Editing an antibody Fv against gacHH

The target is the Rho GTPase-activating protein gacHH from Dictyostelium discoideum.

Target sequence: SNKESLPFRRDVIEKVINHLRENSLDTEGIFRLSGNMESVRGIVKSFAHGEPNLSFEVHNISNALKHYLRSLDPPLIPYEFFLMLLDARKNEDAETIRNIFWKIPSDNRVVLTLLVDLMVKISENSNVNKMNSKNLSIVFGPTILKPRTPTLDRMALMTETQLQCGIIQTFIEDFHYIF

Starting Fv, numbered sequentially along each chain: VH: EVQLVESGGDLVQPGGSLRLSCAASGFTFSDYYMHWVRQAPGKGLEWVSFISDDSSAIKYADSVKDRFTISRDNAKKSLYLQMTSLRAEDTAVYYCAKDKWDAFDIWGQGTLVTVSS VL: EIVMTQSPATLSVSPGERATLSCRASQSVRSDLHWYQQKPGQAPRRLIYYASTRATGIPARFSGSGSGTEFTLTISSLQSEDFAIYYCQQWWDWPPTFGGGTKVEIK

Modelled complex:
Amino acid sequence: SNKESLPFRRDVIEKVINHLRENSLDTEGIFRLSGNMESVRGIVKSFAHGEPNLSFEVHNISNALKHYLRSLDPPLIPYEFFLMLLDARKNEDAETIRNIFWKIPSDNRVVLTLLVDLMVKISENSNVNKMNSKNLSIVFGPTILKPRTPTLDRMALMTETQLQCGIIQTFIEDFHYIF
Amino acid sequence: EVQLVESGGDLVQPGGSLRLSCAASGFTFSDYYMHWVRQAPGKGLEWVSFISDDSSAIKYADSVKDRFTISRDNAKKSLYLQMTSLRAEDTAVYYCAKDKWDAFDIWGQGTLVTVSS
Amino acid sequence: EIVMTQSPATLSVSPGERATLSCRASQSVRSDLHWYQQKPGQAPRRLIYYASTRATGIPARFSGSGSGTEFTLTISSLQSEDFAIYYCQQWWDWPPTFGGGTKVEIK
């Protein structure tokens, strides 16, 4: 079920990202368009079991990766880094963002590097696929960067959402510096 | 037929509140980002607010930040704009707009909000 | 924020003639530039998206060109129904912004 947390499987995520790198760079609306929900659920299950099934149309695979990452607890960027990254983004401090990135556990750093590299390659082809760094940040900001305890304050929530997207946009745009 | 229909525009006093609604039909509402765009009488278009398909990303124009709240109900195929602390400069026709590839491919007919004492 | 500047503010053109509308961005928006037509009392209508792609149902006399900071909308043979205000809009970066509009008057 999507409501339960799923195990972090570095090897699965690597295989899925590599598949998408080979098959998605020319795909219009990749990560933004929905897939067939029955197929997506089955694919996510295969990721969780360590046996990724990639014999599906590419939108189903990209949606499955997105849903899988959303189901991780702790998220891909562990909770303890959330406020530090948001503060660094608020101050427009890419050097501090880089320093924080290198403190993230190594398995998470490898996966994050592969994921952001995929986003860079997608964004470089945005005239075809329509997904520039801004579009990708909307998708991935809330997917991989979340607070341990969601705020009830409407003002704080709006600010957090803006900063979450901004961090991902920084990752993509300053990839060579941060990673 | 793809359609967006706004409602809830009214005459209100400064400092008042108003809730706008937008009913969508003819497309899979939950697949698309949505916006509010406004146009003061005789003036140009001004973007107001954005909400992503699952409401996980939300943005506002600086002029309305802290006073307006965008929301959506995907089950009801509806978009909302809750407005508070209304000012004379908020007087405008408010359009609901569907996002497609960073452009607004479908617009509603608009609903008029007039803020006047 | 990216400022979009449209010129001229008003363009008077005889039916059958060519109309050329300009849109300039304060910084590069690549091809993330879109054109809308708005007739009196109506909602805007998308004409062109991604600088040069004509929206479904838009007559072939409408064409768009440009990239980066300078964009043009051309109406190759102006018809009486083309009297309207035309807006350009970018969303390369936050926030989405519109130009001030060009009013096309049929003369």

Nothing here is measured: every structure and outcome is a computed prediction.

Round 1. The edits are heavy p.Tyr33Asp and light p.Trp92Met. The parent, meaning the best design so far, is the starting Fv, which has no reliably modelled placement from which to read contacts. Assessed against the target, the variant shows a predicted loss in affinity. Its placement is also uncertain, so contacts cannot explain the cost of replacing these two aromatic residues. The parent stays.

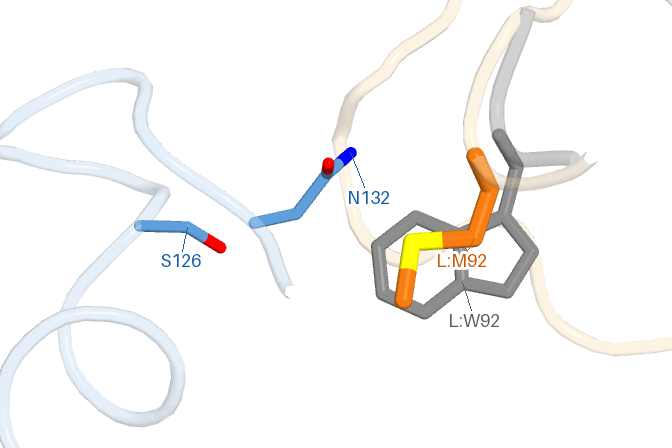
Light p.Trp92Met is shown with the old side chain in gray, the new one in orange, and target Ser126 and Asn132 in blue. Each close-up shows one of several predicted models, with close polar atoms joined by dashes; the description keeps to bonds found in a majority of the models.

Round 2. Heavy p.Tyr33Asp now comes with heavy p.Ala57Trp, and neither old residue has known contacts. With these edits, the predicted interaction is undermined. No dependable binding mode emerges, and the effect of the added charge cannot be separated from that of the added bulk. Both edits are dropped.

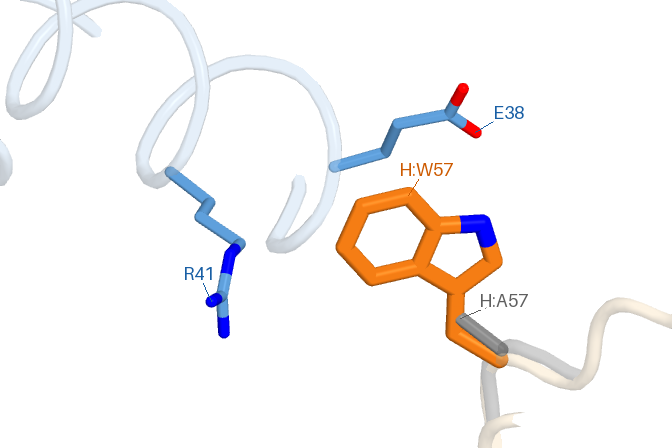
Heavy p.Ala57Trp is shown with target Glu38 and Arg41, the parent overlaid on the variant's pose.

Round 3. Heavy p.Asp31Thr in CDR-H1 is paired with light p.Trp92Leu in CDR-L3, again without trustworthy parent contacts. Predicted affinity goes sharply up. The Fv now takes a defined position, where heavy Thr31 makes a backbone hydrogen bond to target Arg32 and light Leu92 grazes target Asn132 and Lys134. Removing a bulky ring or a charge may let the loops settle, but neither edit can be credited alone. Both are carried forward.

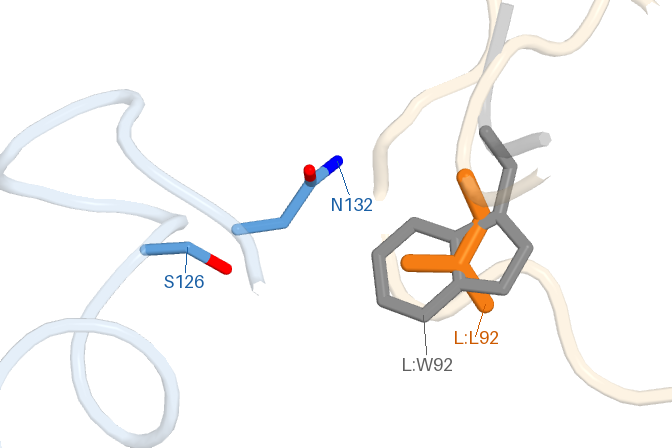
Light p.Trp92Leu is shown with target Ser126 and Asn132.

Round 4. Heavy p.Trp101Val replaces a CDR-H3 ring that rests against target Glu28, Gly29, Leu33 and Lys130. For this variant, predicted affinity declines steeply. The Fv loses its defined placement, probably because valine is too small to cover the loop surface that tryptophan spans. The parent is kept.

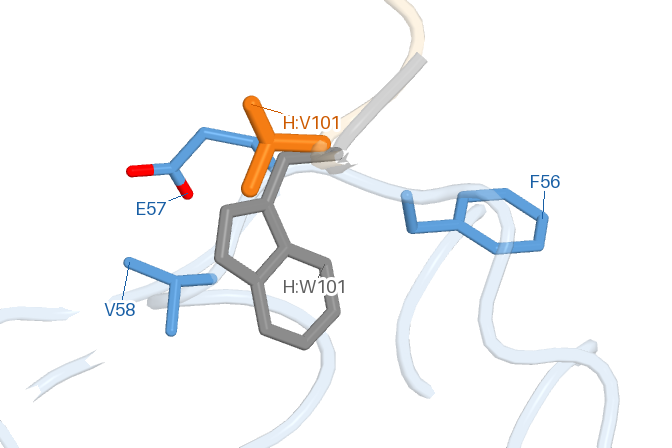
Heavy p.Trp101Val is shown with target Phe56, Glu57 and Val58, the parent overlaid on the variant's pose.

Round 5. Heavy p.Thr31Asp and heavy p.Trp101Asn change the residue bonded to target Arg32 and that same CDR-H3 ring. Carrying both, the modelled complex appears far less stable than the parent's. No new contacts can be trusted. Small, polar asparagine is presumably a poor substitute for a broad aromatic face, although the aspartate may also contribute. Neither edit is kept.

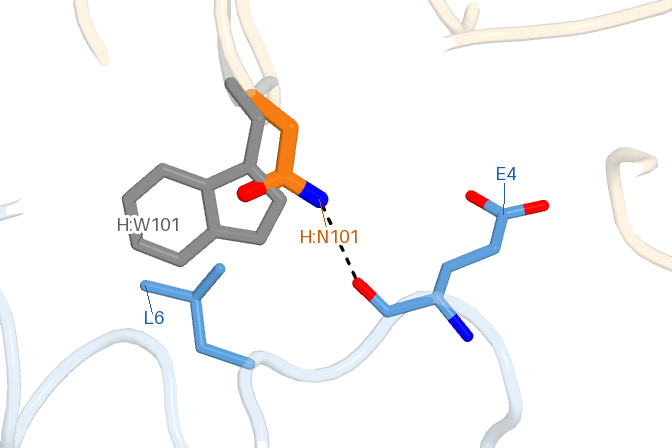
Heavy p.Trp101Asn is shown with target Glu4 and Leu6, the parent overlaid on the variant's pose.

Round 6. Heavy p.Thr31Asp is combined with heavy p.Asp53Phe in CDR-H2. Both old residues engage target Arg32, the threonine by a backbone hydrogen bond and the aspartate by a salt bridge. Set against the target, the variant shows a large computed loss in affinity and has no reliable placement. Phenylalanine cannot form the salt bridge, which may explain part of the loss, but the two effects are not separated. The parent stands.

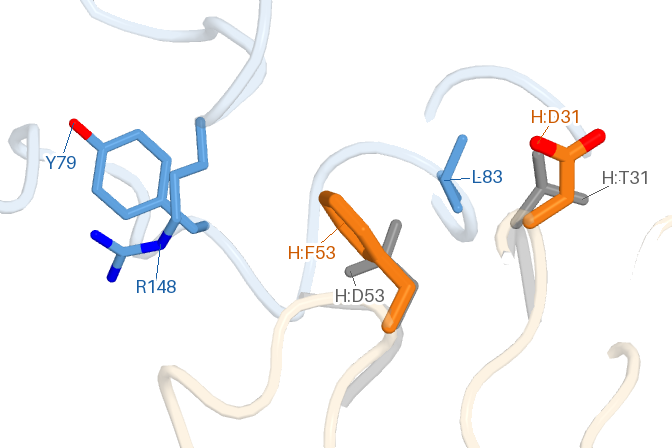
Heavy p.Asp53Phe and p.Thr31Asp are shown with target Tyr79, Leu83 and Arg148, the parent overlaid on the variant's pose.

Round 7. Heavy p.Ala57Val alters a CDR-H2 residue in light contact with target Ile138, Thr161 and Cys165. Due to this edit, the predicted interaction is reinforced. Valine sits firmly against those residues and target Pro142, suggesting that its branched side chain fills a largely nonpolar hollow. Elsewhere, light Tyr50 gains contact with target Asn127, while heavy Ser56 leaves target Pro142. The variant becomes the parent.

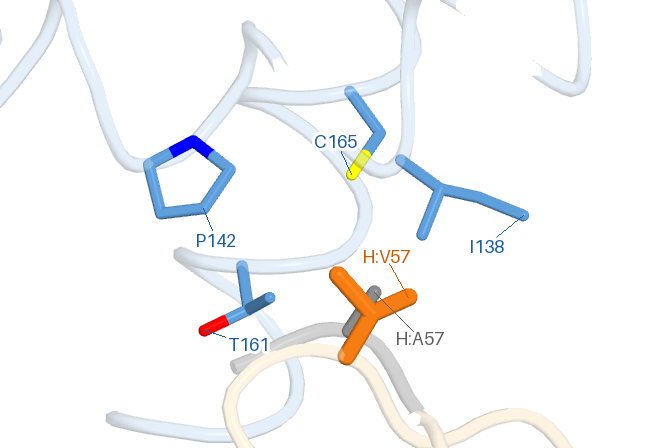
Heavy p.Ala57Val is shown with target Ile138, Pro142, Thr161 and Cys165.

Round 8. Light p.Asp93Gln replaces a CDR-L3 residue that hydrogen-bonds to target Gln169 and lies near the like charge of target Glu173. Predicted affinity goes down. Glutamine finds no lasting partner, and heavy Val57, Tyr60 and Asp102 lose their contacts with target Thr161, Met158 and Asn135, respectively. The longer side chain seems to forfeit more than relief from repulsion returns. The edit is dropped.

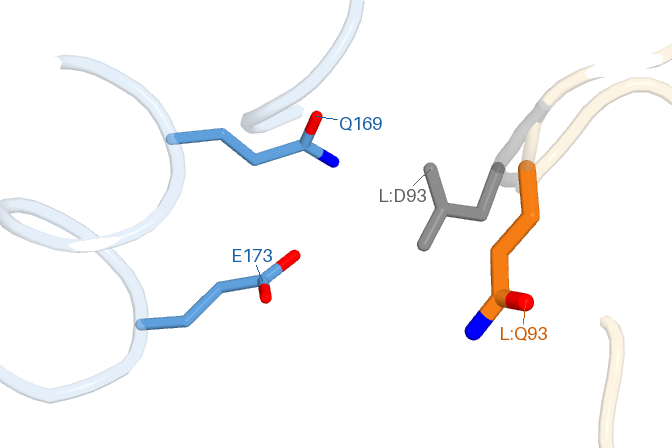
Light p.Asp93Gln is shown with target Gln169 and Glu173.

Round 9. Light p.Trp94Met changes a ring lying against target Lys134 and Ile138. The variant's expected affinity declines greatly, and its placement becomes uncertain. Methionine is also hydrophobic, so the size and rigid, flat shape of tryptophan probably matter here. The parent remains.

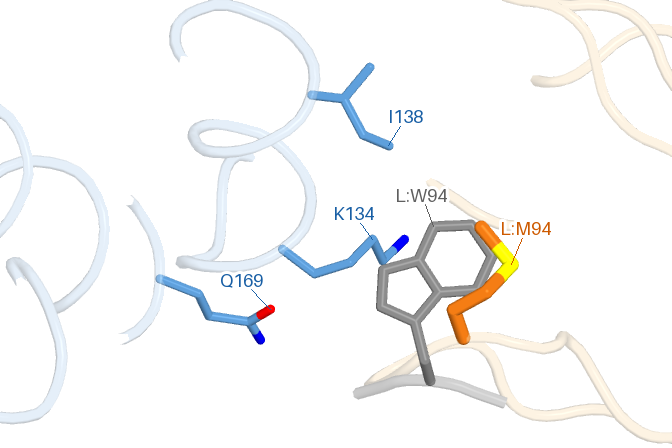
Light p.Trp94Met is shown with target Lys134, Ile138 and Gln169.

Round 10. Heavy p.Lys59His alters a CDR-H2 residue that leans on target Gln162. Carrying histidine, the modelled complex appears about as stable as the parent's. The contact persists, while changes elsewhere may cancel: among them, heavy Ile58 gains a backbone hydrogen bond to target Gln162, and heavy Asp53 loses its salt bridge to target Arg32. The edit is not adopted.

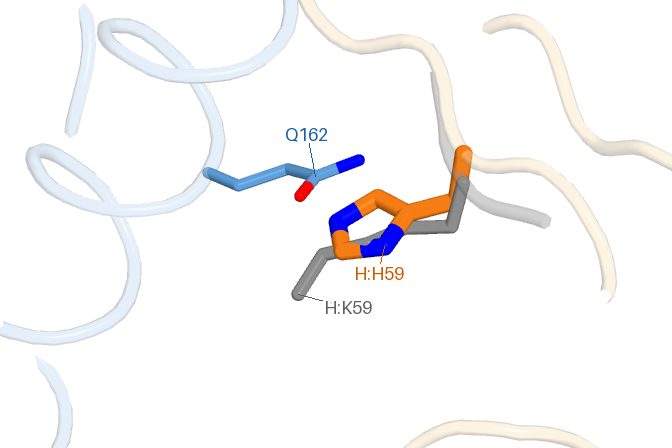
Heavy p.Lys59His is shown with target Gln162.

Round 11. Heavy p.Lys59Met replaces the same lysine beside target Gln162. Assessed against the target, this variant shows a predicted gain in affinity. Methionine touches both target Gln162 and Cys165, and heavy Ser56 returns to target Pro142. A flexible, uncharged chain likely suits the edge of the nonpolar patch occupied by heavy Val57. The edit is carried forward.

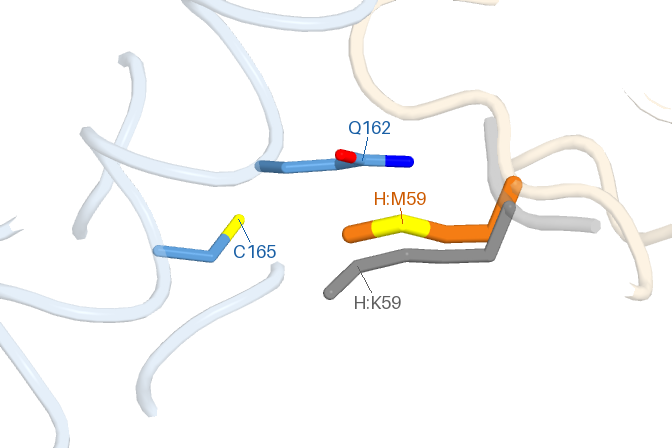
Heavy p.Lys59Met is shown with target Gln162 and Cys165.

Round 12. Light p.Tyr50Ser replaces a CDR-L2 ring that contacts target Asn127 and Lys130. With this edit, the predicted interaction is essentially undisturbed. Serine only brushes target Lys130. New hydrogen bonds from heavy Tyr33 and Trp101 to target Arg32 and Glu28 may offset the missing ring and the bonds lost by heavy Asp102 and light Arg30. The parent is retained.

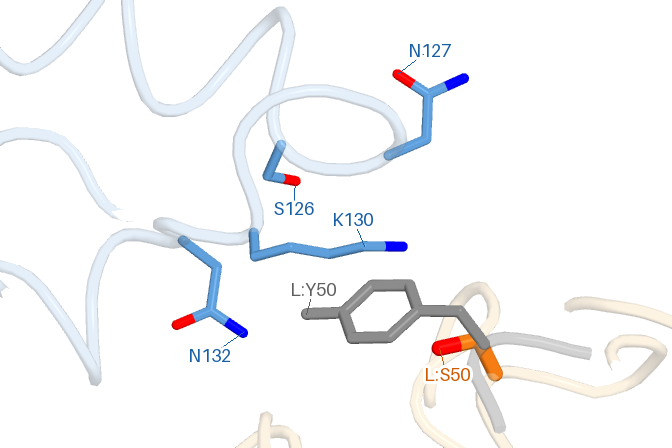
Light p.Tyr50Ser is shown with target Ser126, Asn127, Lys130 and Asn132.

Round 13. Heavy p.Val57Met changes the residue set among target Ile138, Pro142, Thr161 and Cys165. Predicted affinity goes slightly down. Methionine keeps the other contacts but misses target Pro142, as heavy Ser56 now does too. The hollow seems to suit compact, branched valine a little better than a longer chain. Valine stays.

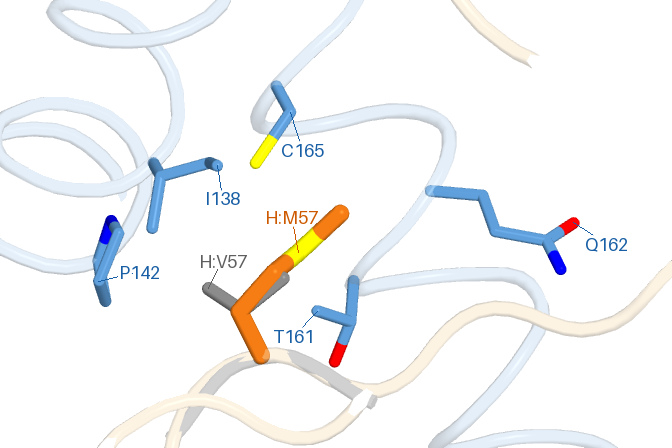
Heavy p.Val57Met is shown with target Ile138, Pro142, Thr161, Gln162 and Cys165.

Round 14. Light p.Tyr50Glu and light p.Asp93Asn replace the ring on target Asn127 and Lys130 and the aspartate bonded to target Gln169. For this variant, computed affinity holds roughly steady. Light Glu50 forms a salt bridge with target Lys130, perhaps compensating for the ring. Light Asn93 keeps the hydrogen bond that glutamine loses, suggesting that length matters more than charge, though the paired edits could mask each other. Neither is adopted.

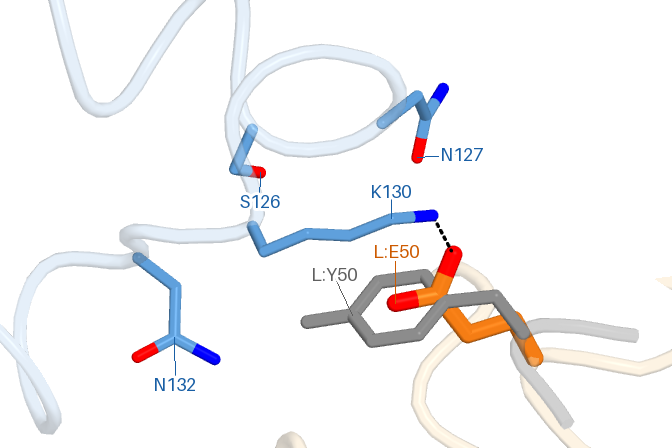
Light p.Tyr50Glu is shown with target Ser126, Asn127, Lys130 and Asn132.

The best design overall is the round 11 variant, which carries heavy p.Asp31Thr, p.Ala57Val and p.Lys59Met together with light p.Trp92Leu. It has a confidently modelled interface and is predicted to bind far better than the starting Fv.

Final Fv: VH: EVQLVESGGDLVQPGGSLRLSCAASGFTFSTYYMHWVRQAPGKGLEWVSFISDDSSVIMYADSVKDRFTISRDNAKKSLYLQMTSLRAEDTAVYYCAKDKWDAFDIWGQGTLVTVSS VL: EIVMTQSPATLSVSPGERATLSCRASQSVRSDLHWYQQKPGQAPRRLIYYASTRATGIPARFSGSGSGTEFTLTISSLQSEDFAIYYCQQWLDWPPTFGGGTKVEIK

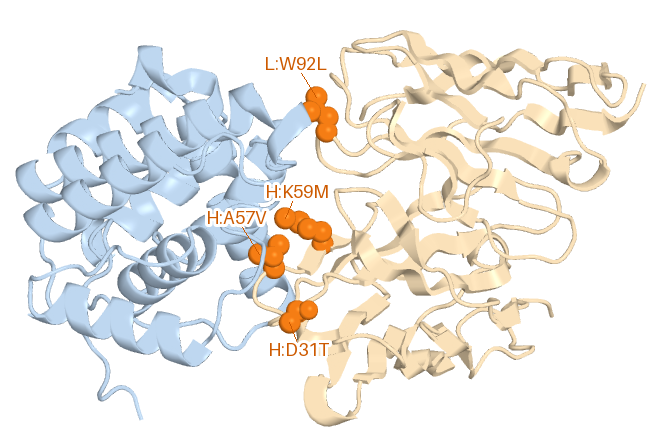
The whole final complex is shown with the target in pale blue, the Fv in pale orange, and side chains that differ from the start as orange spheres.

Against this target, the predictions favor broad aromatic side chains at heavy 101, over the target loops bearing Leu33 and Lys130, and at light 94, against target Lys134 and Ile138. Around target Cys165 they favor nonpolar side chains of fitting size: valine at heavy 57 and methionine at heavy 59. Heavy Thr31 and light Leu92 are favored as a pair.

Among polar contacts, the predictions favor a short hydrogen-bonding side chain at light 93 for target Gln169. The final model also pairs heavy Asp53 with target Arg32 and heavy Asp102 with target Lys134, although no variant isolates either aspartate. Light 50 appears tolerant of change. The predictions argue against replacing heavy Trp101 or light Trp94 with smaller residues, lengthening light 93, or combining aspartate at heavy 31 with phenylalanine at heavy 53.